Q: The target is a histidine phosphatase family protein from Bacteroidales: MIQTTHLILTRHGETLENRQGIMQGHMPGTLSPLGIQQARDLADRLKEEKMDAIVCSDLARSYDTAKIVGDSRGLEPRPVALLREIDWGKYAGGKLAAIDWTRLPEGCETLENLMGRARKFMAWVCKEYPGRQVLVVGHGAIDRAILACWEGKTAMEMAEMPIMQNTSFIRLNLKIGYDTRTWG

The starting minibinder is: MKIIEEDDFEVLLNVSGNDRDIPQVVVVDTDMDEDELAEIIVRKAKEQGVELSPGQLFIMSKEEFEELDEDE

The two are predicted to dock like this:
Amino acid sequence: MIQTTHLILTRHGETLENRQGIMQGHMPGTLSPLGIQQARDLADRLKEEKMDAIVCSDLARSYDTAKIVGDSRGLEPRPVALLREIDWGKYAGGKLAAIDWTRLPEGCETLENLMGRARKFMAWVCKEYPGRQVLVVGHGAIDRAILACWEGKTAMEMAEMPIMQNTSFIRLNLKIGYDTRTWG
Amino acid sequence: MKIIEEDDFEVLLNVSGNDRDIPQVVVVDTDMDEDELAEIIVRKAKEQGVELSPGQLFIMSKEEFEELDEDE
Repeated sequence: MIQTTHLILTRHGETLENRQGIMQGHMPGTLSPLGIQQARDLADRLKEEKMDAIVCSDLARSYDTAKIVGDSRGLEPRPVALLREIDWGKYAGGKLAAIDWTRLPEGCETLENLMGRARKFMAWVCKEYPGRQVLVVGHGAIDRAILACWEGKTAMEMAEMPIMQNTSFIRLNLKIGYDTRTWG
Repeated sequence: MKIIEEDDFEVLLNVSGNDRDIPQVVVVDTDMDEDELAEIIVRKAKEQGVELSPGQLFIMSKEEFEELDEDE
């Protein structure tokens, strides 16, 4: 029987780079003192939740946030490249001025590719964690892409959605449907 | 709940009238176009009182599903 996977989807804590308005992309990122406190507060807010696993990206800001939550629960975070932030390419390290999400610069990951990665992540987590509740520590753009996919939105509609606040969280349930001839 | 019955396959979704959790991944073994299949699933679910949208369905083959890799 195929079972529901329950996600608690959150965004890493504030980074020094966030404070400076820097586009981080695939940069590691450094949690600010506030970011560390946000992660501790997140751990406290989730202390009564069932949590079978913690999944994060392989970028330091995500892993470090996940580690703070995981230490309070005896869980080791699992880093996953599929959960990386949008790739800013050569623009990483530059200022996050007014971004036109409908017209990202050439050389950046496209919104379509970002949503494709989000879909792969959602399928992967269902494969790995059937019937489990998983804390997923992602990033602003990839979390929005996951939510957009869950809501059935297009890439252009995703571009209009708000970015989650650092260490805020939402709950998503993922189910697998199947062809009875394929599984049975 | 059985949503689709065709000559060469049946699609079973883990969706009920009392459970609004929506399947996101649908693993099938068919040559049917992914977008066309998603629209059929949505239409058939609606006939049974279950609201889905085609964009909420991530249709893939069993081979694709089994080959998923966390790194790519």

Where do they meet?

A: Two binder strands pair with the target's backbone around K175 to T180, while another strand and a helix cover the target helix bearing A123, W124 and K127. Residue numbers above 72 always belong to the target. All structures and outcomes here are computed, so they are plausible guesses rather than measurements.

Q: What does Q24F do? Binder Q24 only grazes target K175.

A: Predicted binding is improved. F24 rests against K175, probably covering the lysine's hydrocarbon stem. This becomes the parent sequence, the baseline for the next trial.

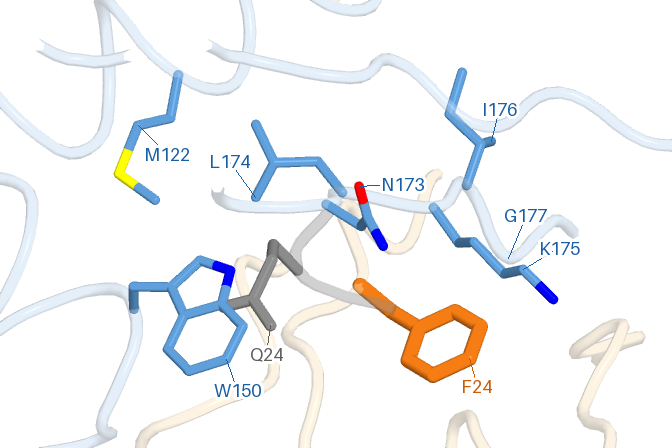
Q24F near target K175, with the old side chain gray, the new orange and target residues blue. Here and below, any dashes link polar atoms that lie close in one sampled model; the description keeps to bonds found in a majority of the models.

Q: And V25I? V25 contacts A123 and pairs its backbone with K175 and G177.

A: Predicted binding is essentially unchanged, so valine stays. Isoleucine also reaches C126 and I176, but lost contacts with W150 and E151 may offset that.

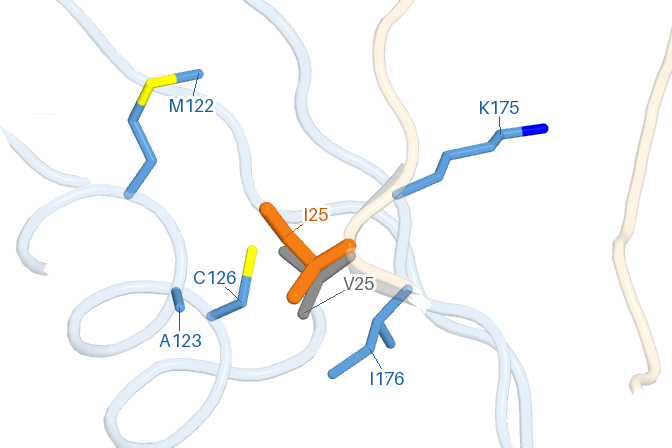
V25I beside target A123, C126 and I176.

Q: What about E10D with N14D? E10 hydrogen-bonds to D179 and T180 and touches R181; N14 meets target I2 and bonds to K175.

A: They improve predicted binding, and both are kept. D10 makes another backbone hydrogen bond to T180, while D14 keeps K175 but leaves target I2. Negative charge near that lysine may help, though neither substitution is tested alone.

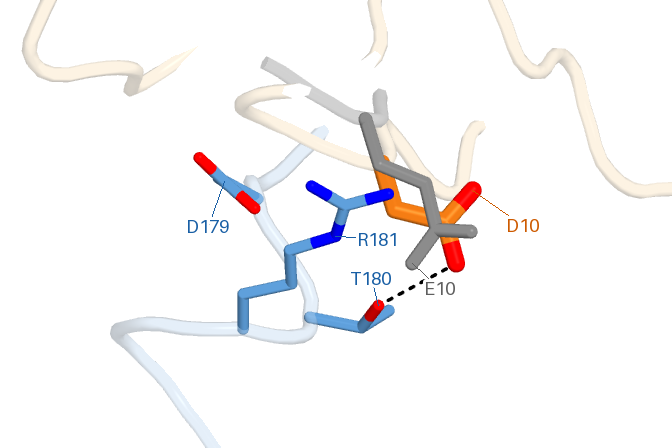
E10D beside target D179, T180 and R181.

Q: How do P23L and G55S fare? P23 lies against W150 and L174 and pairs with K175; G55 skims C149 and G152.

A: Predicted binding is improved, and both join the parent sequence. L23 adds a backbone hydrogen bond with N173, while S55 makes only light contact. Leucine has the backbone NH that proline lacks, which plausibly extends the strand pairing, but serine may contribute too.

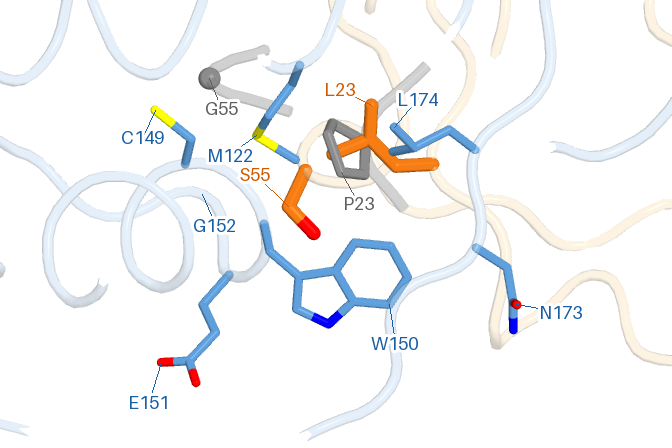
P23L and G55S around target C149, W150 and N173.

Q: What of F24E with E70S? F24 covers K175; E70 forms a salt bridge with R78, touches V80 and W124, and pairs with A81 and L82.

A: Predicted binding is greatly reduced, and neither is kept. E24 still touches K175, but S70 loses the salt bridge. Removing either the ring or that charge pair could be responsible.

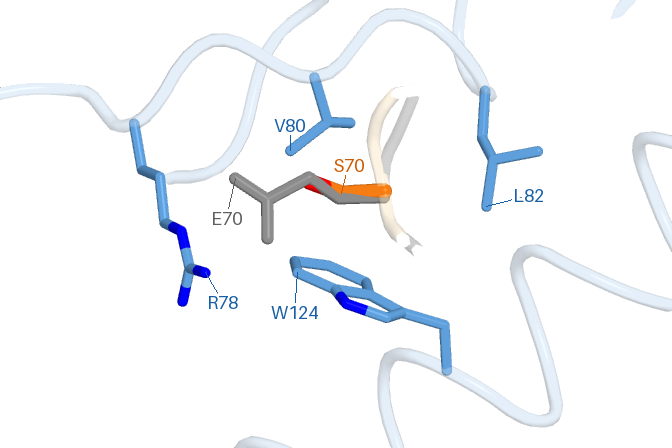
E70S near target R78, V80, L82 and W124.

Q: And F24W with V27Q? F24 sits on K175, while V27 contacts W183 and pairs with G177 and D179.

A: This trial sharply reduces predicted binding, so the parent sequence stands. W24 keeps K175, and Q27 keeps the pairing but touches Y178 instead of W183. Binder F65 also loses W183, suggesting a disrupted hydrophobic cluster, although the bulkier W24 may share the blame.

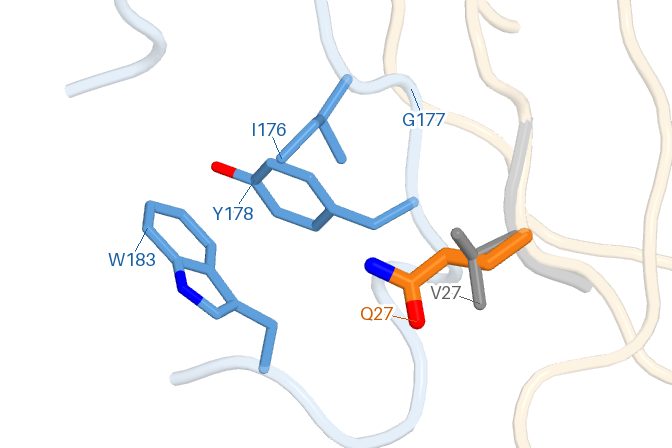
V27Q near target Y178 and W183.

Q: What happens with L13M? L13 just brushes G177.

A: Predicted binding is reduced, and leucine stays. Methionine only skims target I2 and G177, and the contacts don't explain the loss.

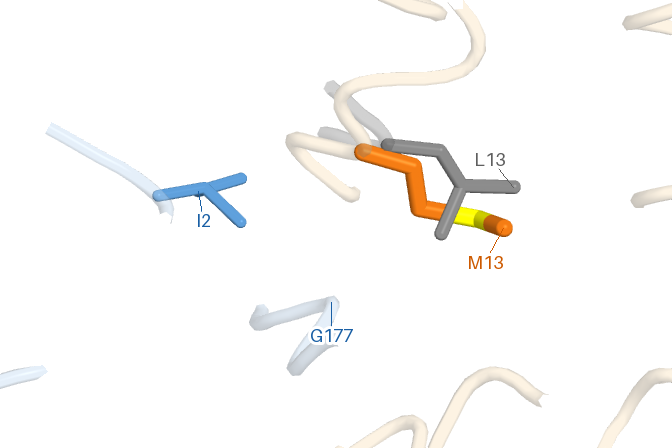
L13M near target I2 and G177.

Q: How about F58M with I59K? F58 lies against R119, M122 and C149; I59 makes a backbone hydrogen bond to R119.

A: The pair improves predicted binding and is carried forward. M58 touches only R119, and K59 keeps the backbone bond. Elsewhere, binder K2 gains T180 and V11 gains Y178. A flexible methionine might let the strands settle better, but its effect isn't isolated.

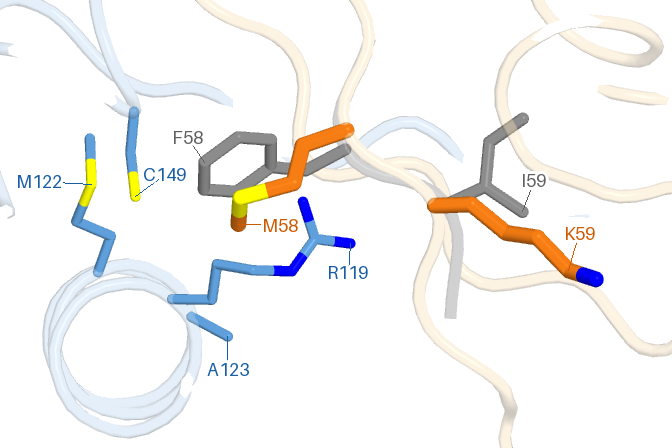
F58M and I59K near target R119, M122 and C149.

Q: And E66D with E72V? E66 has a backbone hydrogen bond to K127, and E72 hardly reaches K120.

A: Predicted binding is improved, so both enter the parent sequence. D66 keeps its bond, V72 settles against V80 and W124, and binder D71 gains a salt bridge with K120. Covering that nonpolar patch is a likely benefit, though D66 could also matter.

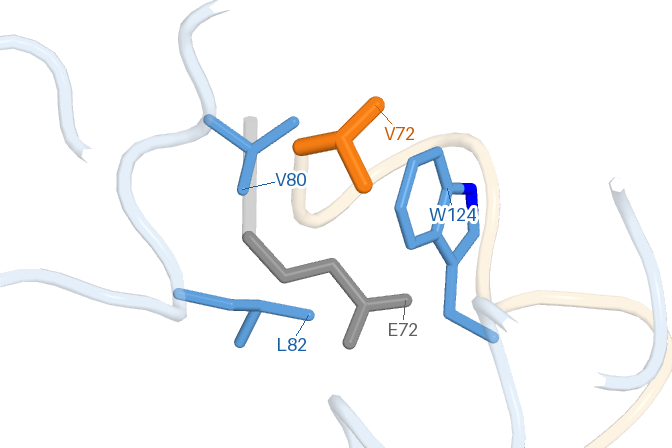
E72V near target V80, L82 and W124, with the old binder laid onto the new pose.

Q: What does D21N do? D21 makes a backbone hydrogen bond to N173.

A: It leaves predicted binding about the same and isn't adopted. N21 keeps the bond and adds contact with W150, so the charge here seems unimportant.

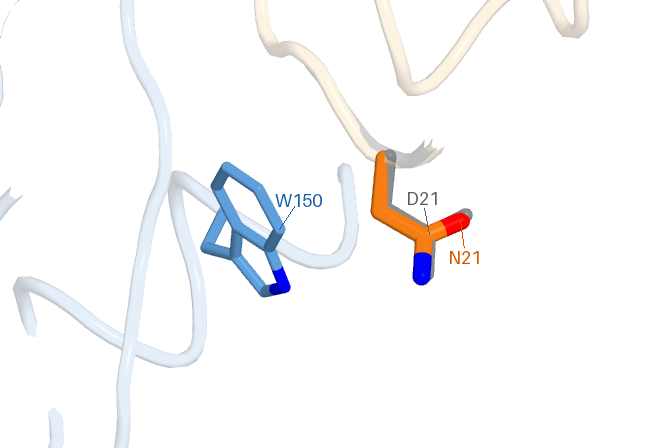
D21N beside target W150.

Q: What about I22T with D71L? I22 lightly touches target T4 and N173 to K175; D71 contacts L82 and forms the K120 salt bridge.

A: Predicted binding is effectively unchanged, and neither is retained. T22 sits more snugly along N173 to K175, while L71 touches L82 and K120 without the charge pair. Gains and losses may cancel, or both may be small.

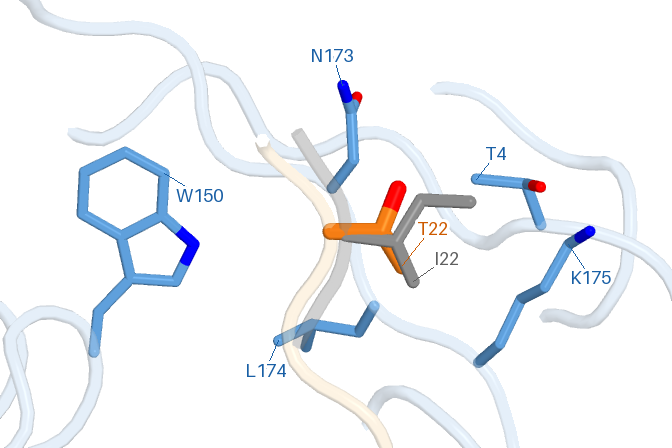
I22T near target T4, N173, L174 and K175.

Q: And D21L with F24D? D21 bonds to N173, and F24 rests on K175.

A: Predicted binding is greatly reduced, and both are discarded. The binder can't be placed reliably, so its contacts are unknown. Aspartate suits strands poorly and offers little nonpolar surface, which makes F24D a suspect, without clearing D21L.

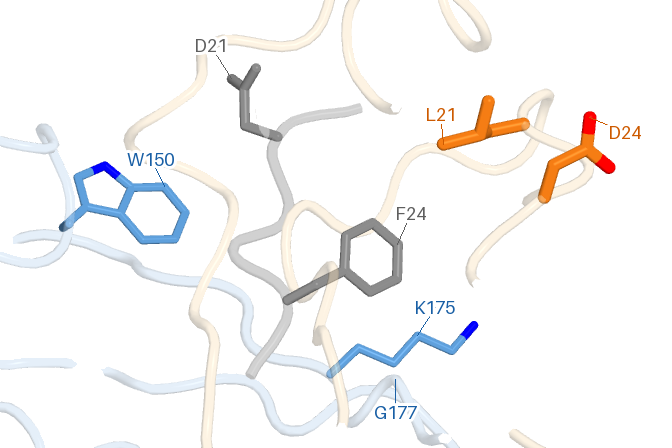
F24D and D21L near target W150, K175 and G177, with the variant laid onto the earlier design's pose.

Q: How do D8E and V28H fare? D8 makes a backbone hydrogen bond to R181, and V28 contacts D179.

A: Together they reduce predicted binding and are dropped. H28 adds a hydrogen bond to D179, but E8 now scarcely meets R181. Losing that bond, or the strand-favoring valine, may outweigh the gain.

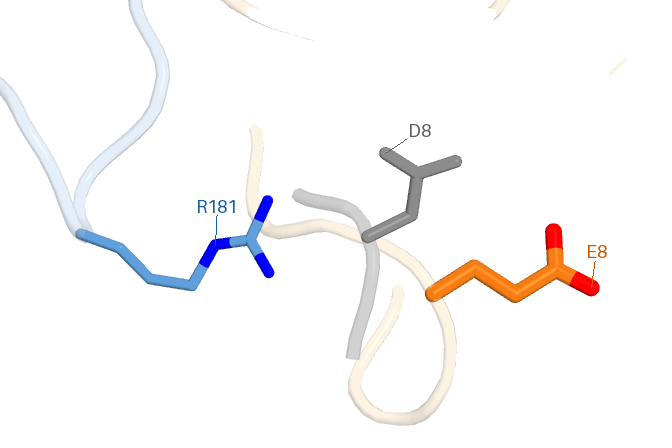
D8E beside target R181.

Q: What of L12V with V72I? L12 pairs with Y178 and touches it and T180; V72 lies on V80 and W124.

A: Predicted binding is about unchanged, leaving the parent sequence in place. V12 loses T180, while I72 adds L82 and a backbone bond with A81, possibly an even trade.

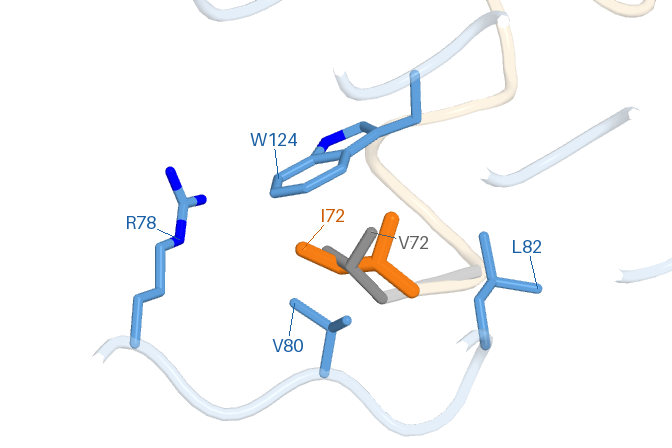
V72I near target V80, L82 and W124.

Q: And L23V with K62V? L23 contacts M122, W150 and L174, and K62 leans on W183.

A: Predicted binding is reduced, so neither is kept. V23 preserves the strand pairing but loses M122, and V62 leaves W183, only grazing T182. Valine may be too short at either site.

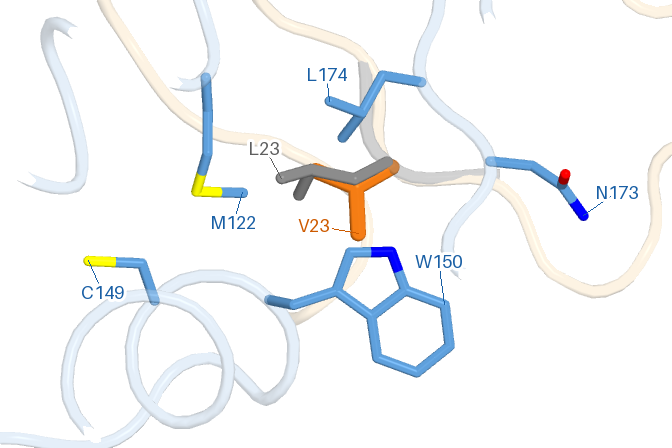
L23V near target M122, W150 and L174.

Q: What does D71L do alone? D71 touches L82 and pairs its charge with K120.

A: Predicted binding is essentially unchanged, and aspartate stays. Leucine contacts both residues, suggesting that nonpolar contact can stand in for this salt bridge.

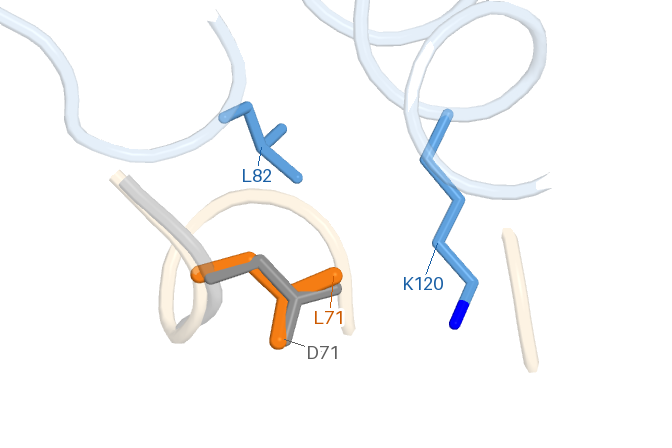
D71L beside target L82 and K120.

Q: How about F65I with L68P? F65 contacts K127, I176 and W183; L68 contacts K120, A123 and W124.

A: Predicted binding is severely reduced, and both are rejected. No dependable binding arrangement emerges. Proline probably disrupts the binder helix, and isoleucine may not fill the ring's space, but the two effects can't be separated.

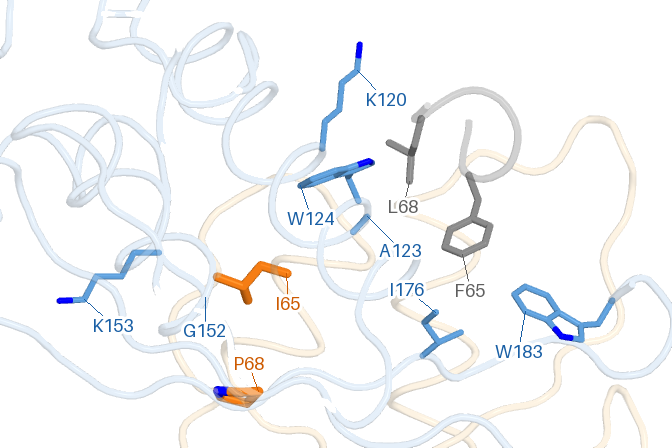
F65I and L68P near target A123, W124, I176 and W183, with the variant laid onto the earlier design's pose.

Q: Which design is best overall?

A: The one carrying E10D, N14D, P23L, Q24F, G55S, F58M, I59K, E66D and E72V, whose predicted binding is greatly improved over the start: MKIIEEDDFDVLLDVSGNDRDILFVVVVDTDMDEDELAEIIVRKAKEQGVELSPSQLMKMSKEEFDELDEDV

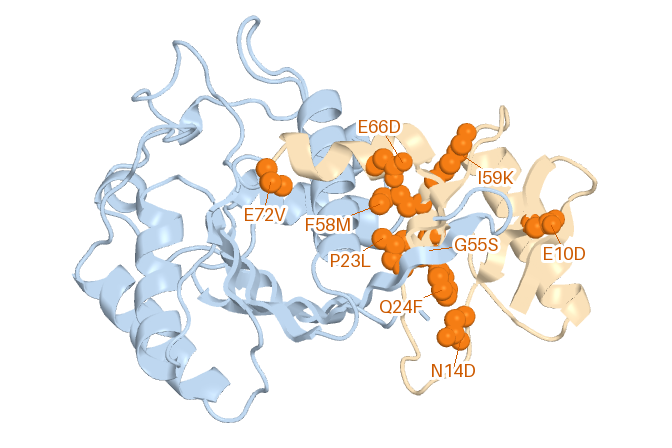
The whole final complex, with the target pale blue, the binder pale orange and side chains that differ from the start as orange spheres.

Q: What does this target want from a binder?

A: The predictions favor backbone pairing along target N173 to T180, supplied by binder positions 10, 12, 23, 25 and 27. Phenylalanine at 24, against K175, is the one benefit shown by a single substitution.

Paired substitutions suggest the rest: leucine at 23 reaching M122 and W150, valine at 27 and phenylalanine at 65 against W183, helix-friendly leucine at 68, and a branched nonpolar residue at 72 on V80 and W124. The favored design also has aspartates at 10 and 14 near R181 and K175, and methionine at 58 against R119. Charge at 21 and 71 appears optional.

The predictions argue against methionine at 13 and, less certainly, against acidic residues at 24, a polar residue at 27, shorter side chains at 23 and 62, removing the charge at 70, and proline in the contacting helix.